# Designing a nanobody against a HicA family toxin

A histidine at the end of a helix, just before an acidic loop residue, marks this site on a type II toxin-antitoxin system HicA family toxin from Phreatobacter sp. Every structure and binding effect described here is computed, and none is measured.

Target sequence: MGRAAKLMAAARSGSSLSFRDFEALLAACGFRLRATSGSHRLWKHEGSGVKLSVQSDGKDAKRYQIRQFLAIVDTHDLTLDER

Starting nanobody: EVQLVESGGGLVQTGGSLRLSCTASGSISSLRSMGWYRQVPGTQYELVAGIRSDGRIYYEDSVKGRFTISRDNAKNTLYLQMNSLKPEDTGMYYCAGFDRRYNSSSWGQGTQVTVSS

Predicted starting complex, target first:
């Protein structure tokens, strides 16, 4: 099981993710960092155009942001790129 | 490419209601999914409500029971009925659609919702 698949499983199980690991998961799902403004980092999924703005403050990703990511993945049926 | 235009935003008192509309230049039946996103100035975009072509619906926890997403394929329009509005609902609301077959997306220009206390 690759790193991205492990991170996705952790996100879905409700485990904590570091903010760095969460951004790695975004990248693995086809999101790319498009802009930064203050503490906000705007990620865009290139295939769908879906935008997710996350904050770079703190060590762990907020559970709300992880849930938003999962909702976007499920709503738009996004897949992992690492395969 | 489908073009999307939002309308229905405005200024409303706490507890009030608004109905947002998102009208498409073409058929929305070909879109895999559609959704309403919002951005509070200086903060993140968030998916507020989504609807898939297979009928699955998503609501963000803070809007469940207050907001209703729906679509009318005959009118090529996506709706968001917003009831019991709170000041924290203030933001720019965007309509988005995704067509996975052609790896393409459409986003509207946004409509402002302002909820006063």
């Amino acid at each position: 099981m690759g790193r991205a698949a492990k991170l996705m499983a952790a996100a879905r199980s409700g485990s904590s993710l570091s903010f760095r690991d969460f951004e790695a998961l975004l990248a693995a799902c086809g999101f790319r960092l498009r802009a930064t403004s203050g503490s906000h980092r705007l990620w865009k999924h290139e295939g769908s155009g879906v935008k997710l703005s996350v904050q770079s403050d703190g060590k762990d990703a907020k559970r709300y942001q992880i849930r938003q990511f999962l909702a976007i993945v499920d709503t738009h049926d996004l897949t992992l790129d690492e395969r | 490419e489908v073009q999307l235009v939002e309308s229905g935003g405005g200024l409303v008192q706490t507890g009030g209601s608004l109905r947002l509309s998102c009208t498409a230049s073409g058929s929305i039946s070909s879109l895999r999914s559609m959704g309403w996103y919002r951005q509070v100035p200086g903060t993140q975009y968030e998916l507020v409500a989504g609807i898939r072509s297979d009928g699955r619906i998503y609501y963000e926890d803070s809007v469940k029971g207050r907001f209703t997403i729906s679509r009318d394929n005959a009118k090529n329009t996506l709706y968001l009925q917003m009831n019991s509005l709170k000041p924290e609902d203030t933001g720019m609301y965007y309509c988005a659609g995704f067509d996975r077959r052609y790896n393409s997306s459409s986003w509207g220009q946004g409509t402002q919702v302002t909820v006063s206390s």

Numbering runs sequentially along each chain, without an antibody scheme. That target histidine, His76, initially accepts or donates hydrogen bonds with the binder's Ser33 and Tyr37, while the target's Asp77 forms salt bridges with the binder's Arg32 and Arg100. The binder's framework and CDR2 cover the helix, and CDR3 meets the target's Gly47–Ser48 loop.

Each round alters the baseline, the best design so far. Changed residues always belong to the binder.

## Round 1

Arg52→Gln in CDR2 and Ser104→His in CDR3 make predicted binding far weaker. No reliable pose emerges. In the baseline, Arg52 hydrogen-bonds to the target's Asp74 backbone and rests against Thr75, whereas Ser104 only grazes Gly47. Losing arginine's reach is the likelier cause, though neither change is isolated.

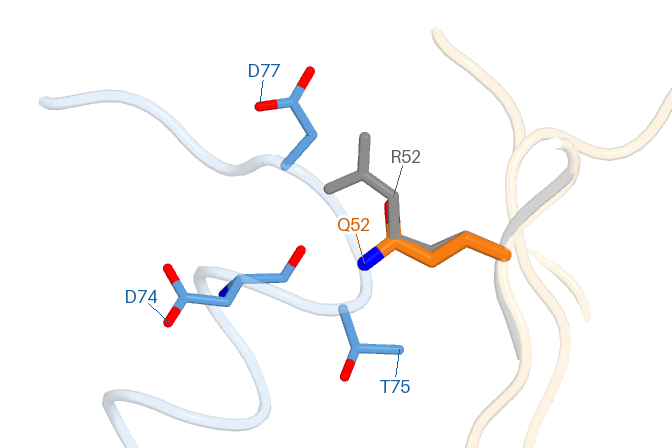
Arg52→Gln, overlaid on the earlier pose near Asp74, Thr75 and Asp77, with the old side chain gray, the new one orange and target residues blue. The close-ups each come from a single predicted structure, whose polar contacts are dashed; the text follows the consensus of the predictions, so the two can differ.

## Round 2

With Tyr58→Gly in CDR2, predicted binding is much weaker. The tyrosine lies against Ala71 on the target helix, and without it the complex has no dependable pose. Glycine removes that cover and may also loosen the binder's backbone.

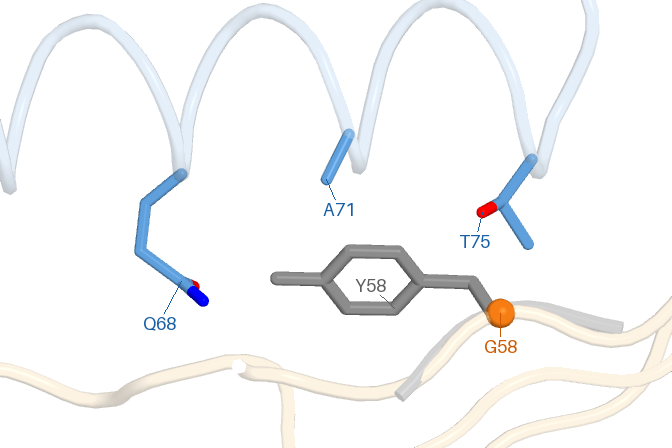
Tyr58→Gly, overlaid on the earlier pose near the target's Gln68, Ala71 and Thr75.

## Round 3

Arg32→Lys in CDR1, with Gly50→Arg and Tyr58→Arg in CDR2, gives far weaker predicted binding. The placement becomes uncertain. The changes shorten the salt-bridge partner of the target's Asp77, add bulk beside Thr75 and replace the ring on Ala71. Any of these could be responsible.

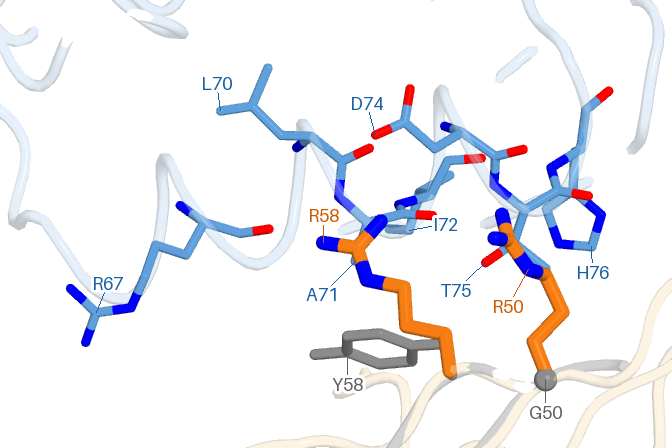
Tyr58→Arg and Gly50→Arg, overlaid on the earlier pose near the target's Ala71, Ile72 and Thr75.

## Round 4

Arg56→Tyr in CDR2 makes predicted binding far stronger and sets a new baseline. The arginine has no lasting target contact, but tyrosine lies against Asp74 and Thr75. A flat ring probably covers this helix surface better than a flexible chain, despite the nearby negative charge. Elsewhere, the binder's Ser105 gains hydrogen bonds to the target's Gly47 backbone.

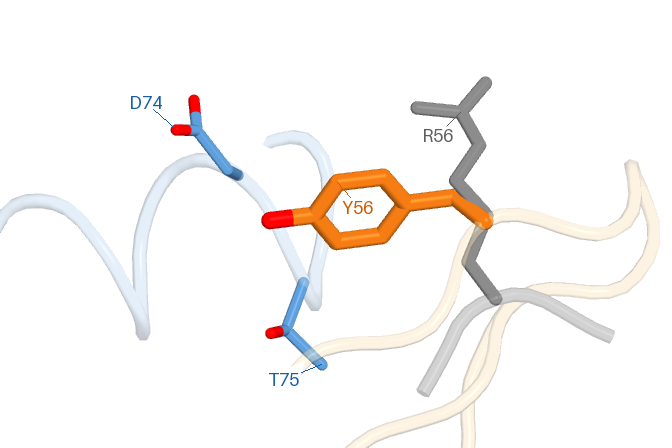
Arg56→Tyr beside the target's Asp74 and Thr75.

## Round 5

Predicted binding is far weaker after Arg52→Asn and, in CDR3, Asn103→Asp. No trustworthy pose is found. In this baseline Arg52 also forms a salt bridge with the target's Asp77, which short, neutral asparagine cannot do. Asn103 only brushes Gly47, but its new charge may contribute.

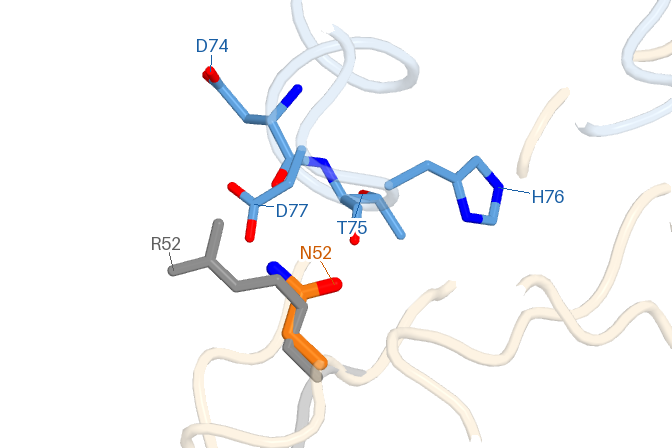
Arg52→Asn, overlaid on the earlier pose near the target's Asp74, Thr75 and Asp77.

## Round 6

Ser33→Asn in CDR1 and Asn103→Gly leave predicted binding much weaker. The pose is unresolved. Ser33 fits against the target's His76 and hydrogen-bonds to it, so a larger amide may spoil that fit. Glycine could also make CDR3 too flexible.

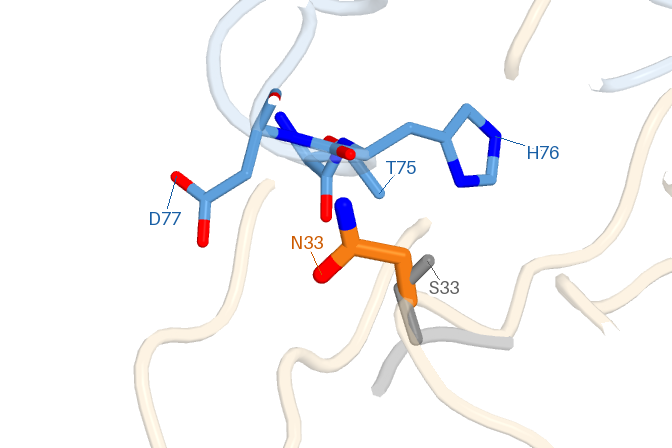
Ser33→Asn, overlaid on the earlier pose near the target's Thr75, His76 and Asp77.

## Round 7

Tyr58→His leaves predicted binding essentially unchanged, and the baseline stays. Histidine still covers the target's Ala71, although the binder's Leu47 loses its backbone hydrogen bond to Gln68. Set against glycine in round 2, this suggests that a ring matters more than tyrosine's hydroxyl.

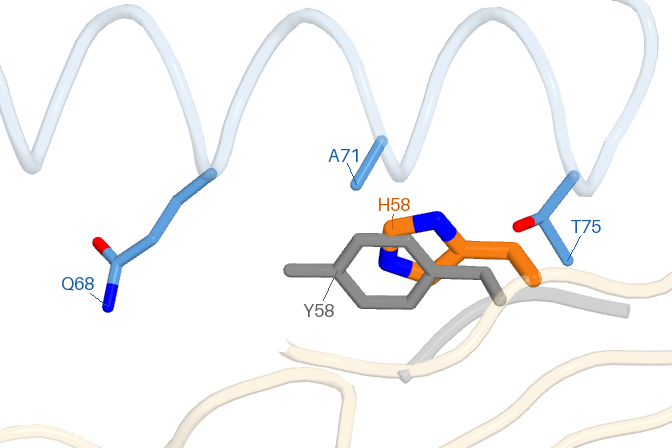
Tyr58→His beside the target's Gln68, Ala71 and Thr75.

## Round 8

Pairing Tyr58→Ala with Phe98→Trp in CDR3 yields weaker predicted binding. Alanine gives up the target's Ala71 and only grazes Thr75. Phe98 spans Gly47, Ser48 and His76, but tryptophan keeps just His76, perhaps because it is too broad. The binder's Ser105 also loses its bonds to Gly47, and Leu47 leaves Thr75. New contacts, from the binder's Gln44 to His40 and Asp61 to Arg67, evidently do not compensate.

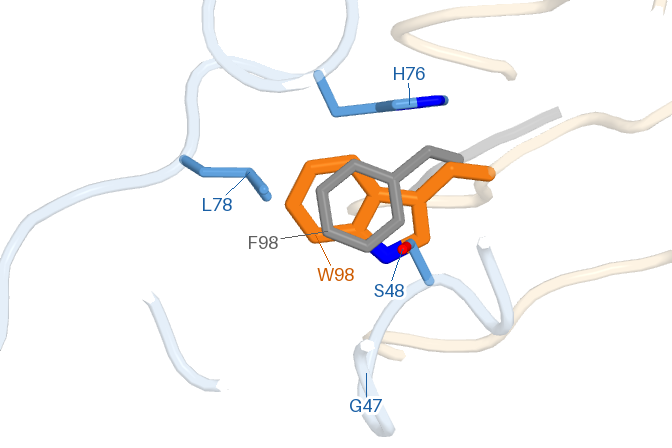
Phe98→Trp among the target's Gly47, Ser48, His76 and Leu78.

## Round 9

Gly50→Glu makes predicted binding far weaker. Glycine sits just within reach of the target's Thr75, and the variant finds no convincing pose. Glutamate probably crowds the helix and buries a charge.

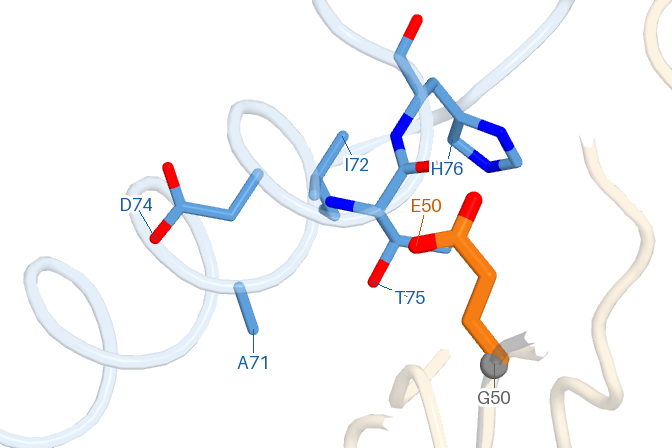
Gly50→Glu, overlaid on the earlier pose near the target's Ala71, Ile72 and Thr75.

## Round 10

For Gly50→Pro, predicted binding is much weaker. Proline is uncharged, yet the placement is again unreliable, so charge alone cannot explain this position. Its ring may take up needed room beside the target's Thr75 or distort the binder's backbone.

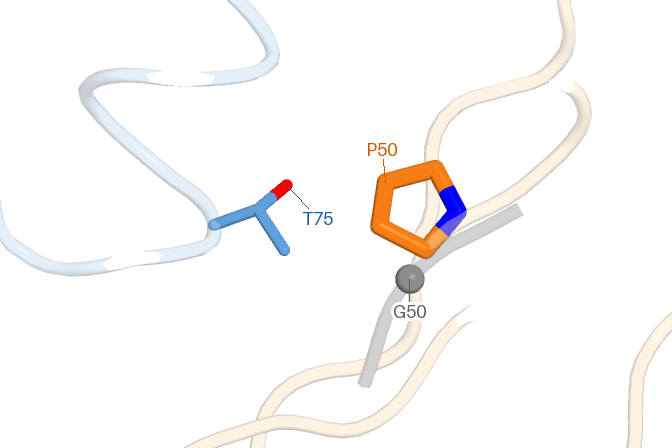
Gly50→Pro beside the target's Thr75.

## Round 11

Tyr58→His, with Tyr102→Arg and Ser105→Gly in CDR3, gives stronger predicted binding, and all three carry forward. His58 keeps the target's Ala71, and neither residue at 102 holds a steady contact. Gly105 retains the backbone-to-backbone hydrogen bond with Gly47 but drops serine's other contacts with Gly47 and Ser48. The contacts do not explain the gain. Since His58 alone is neutral, the CDR3 changes are probably involved.

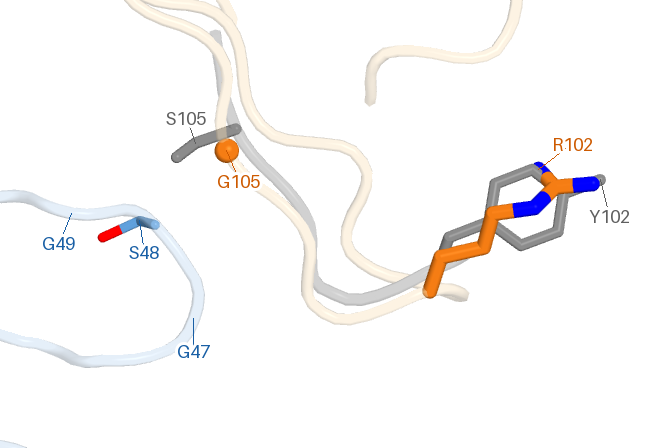
Ser105→Gly and Tyr102→Arg, shown with the target's Gly47, Ser48 and Gly49.

## Round 12

Arg52→Val leaves predicted binding far weaker. No credible pose remains. Valine can supply neither the hydrogen bond to the target's Asp74 backbone nor the salt bridge to Asp77. This lone change supports the suspicion from rounds 1 and 5 that the position needs arginine's long, polar side chain.

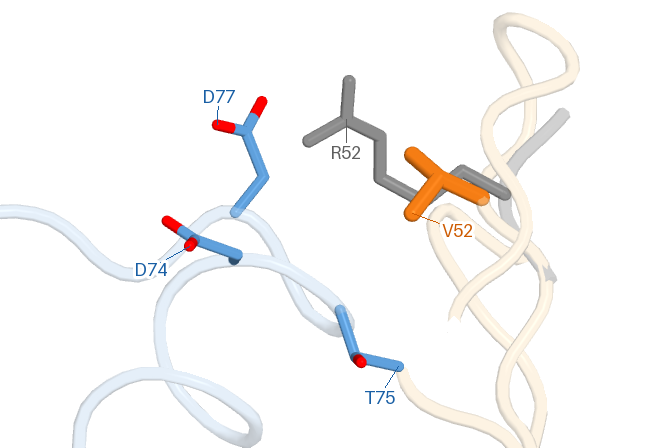
Arg52→Val, overlaid on the earlier pose near the target's Asp74, Thr75 and Asp77.

## Round 13

Predicted binding is much weaker with Gly50→Tyr, Phe98→Thr and, also in CDR3, Arg100→Tyr. The complex cannot be placed with confidence. The changes remove the ring touching the target's Gly47, Ser48, His76 and Leu78, and the arginine bonded to the Asp77 backbone. Given rounds 9 and 10, replacing Gly50 might suffice.

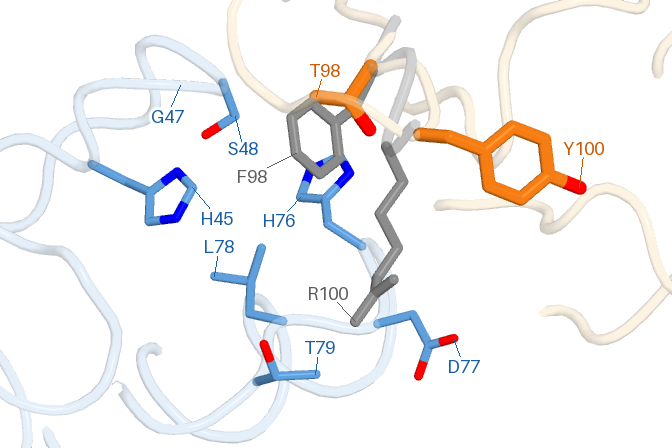
Phe98→Thr and Arg100→Tyr, overlaid on the earlier pose near the target's Ser48, His76, Asp77 and Leu78.

## Round 14

Arg32→Asn, Phe98→Thr and Asn103→Leu together give far weaker predicted binding. The pose shifts. Position 32 trades its salt bridge with the target's Asp77 for a glancing touch on His76, Thr98 keeps only Ser48, and Leu103 stays peripheral near Glu46 and Gly47. Lost charge pairing and lost ring packing plausibly both count.

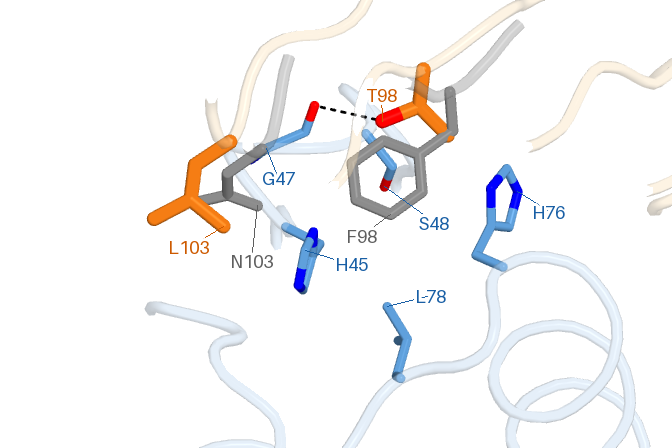
Phe98→Thr and Asn103→Leu near the target's His45, Gly47, Ser48 and His76.

## Round 15

His58→Phe and Phe98→Tyr make predicted binding stronger, and this design becomes the baseline. Phe58 offers a nonpolar ring to the target's Ala71. Tyr98 keeps phenylalanine's contacts and extends to His45. Either could explain the gain, which comes even as the binder's Arg52 loses its salt bridge with Asp77.

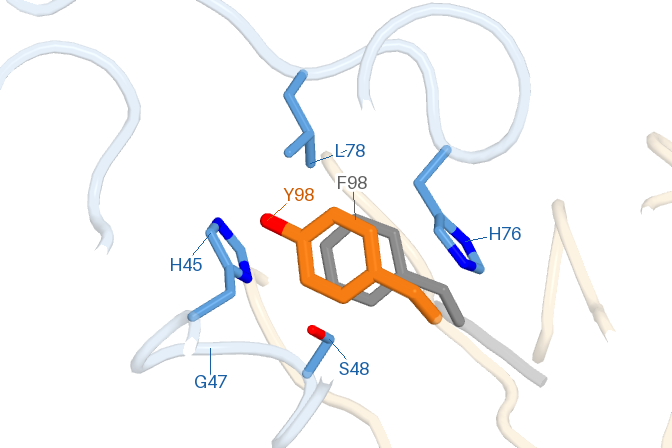
Phe98→Tyr among the target's His45, Gly47, Ser48, His76 and Leu78.

## Round 16

With Tyr98→Arg, predicted binding is weaker. Arginine still touches the target's Ser48 and Leu78 and adds a hydrogen bond to the His76 backbone, but no longer lies against His45, Gly47 or His76. The binder's Arg100 also loses its bond to the Asp77 backbone. Broad aromatic contact seems worth more here than the new hydrogen bond.

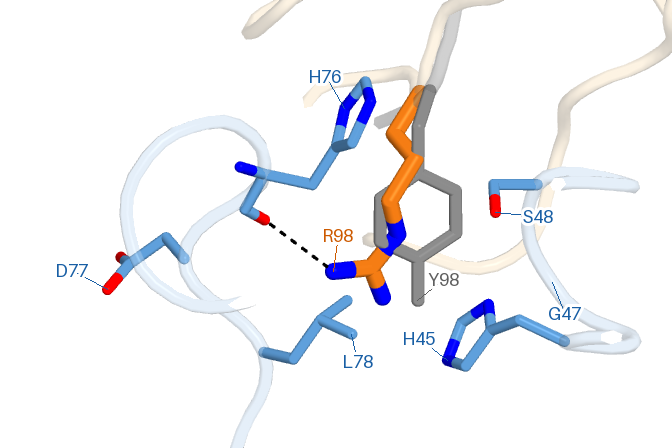
Tyr98→Arg near the target's His45, Ser48, His76 and Leu78.

## Round 17

Ser33→Tyr, Tyr56→Gly and, in CDR3, Ser106→Thr result in far weaker predicted binding. Tyr33 spreads over the target's Thr75, His76 and Asp77, exchanging the His76 hydrogen bond for one to Asp77. Gly56 abandons Asp74 and Thr75, Thr106 loses a faint touch on Ser48, and the binder's Tyr98 leaves Leu78. Removing the ring gained in round 4 probably hurts, though its share is not isolated.

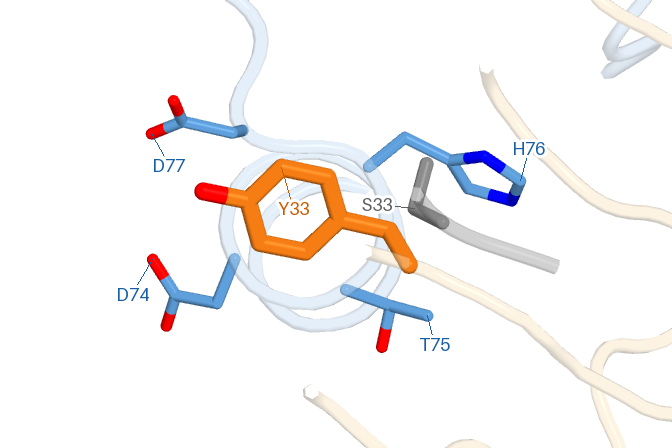
Ser33→Tyr beside the target's Thr75, His76 and Asp77.

## The resulting design

The best design comes from round 15 and carries Arg56→Tyr, Tyr58→Phe, Phe98→Tyr, Tyr102→Arg and Ser105→Gly. Its interface is modelled with confidence, and its predicted binding is far stronger than the starting nanobody's.

Final nanobody: EVQLVESGGGLVQTGGSLRLSCTASGSISSLRSMGWYRQVPGTQYELVAGIRSDGYIFYEDSVKGRFTISRDNAKNTLYLQMNSLKPEDTGMYYCAGYDRRRNSGSWGQGTQVTVSS

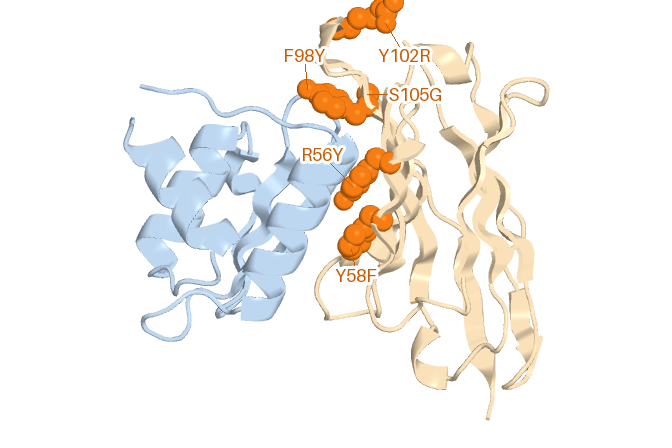
The final complex, with the target pale blue, the binder pale orange and side chains that differ from the start as orange spheres.

## What this target wants

The predictions favor aromatic rings at three binder positions: tyrosine at 56 over the target's Asp74 and Thr75, a ring at 58 over Ala71, and tyrosine or phenylalanine at 98 between the Gly47–Ser48 loop and His76.

They also favor keeping the binder's Arg52, which bonds to the target's Asp74 backbone, and Gly50, which appears to leave room for the helix. The case for Ser33 at the target's His76, and Arg32 and Arg100 at Asp77, is less direct because they change only in combination. Binder position 105 reaches Gly47 through its backbone, so glycine suffices. The framework residues Tyr37, Gln44, Tyr45, Glu46, Leu47 and Trp107 carry much of the remaining interface but are untested.

On these predictions, avoid replacing Gly50, shortening Arg52, stripping the rings from 56 or 58, or putting arginine at 98. Threonine and tryptophan at 98 are also suspect.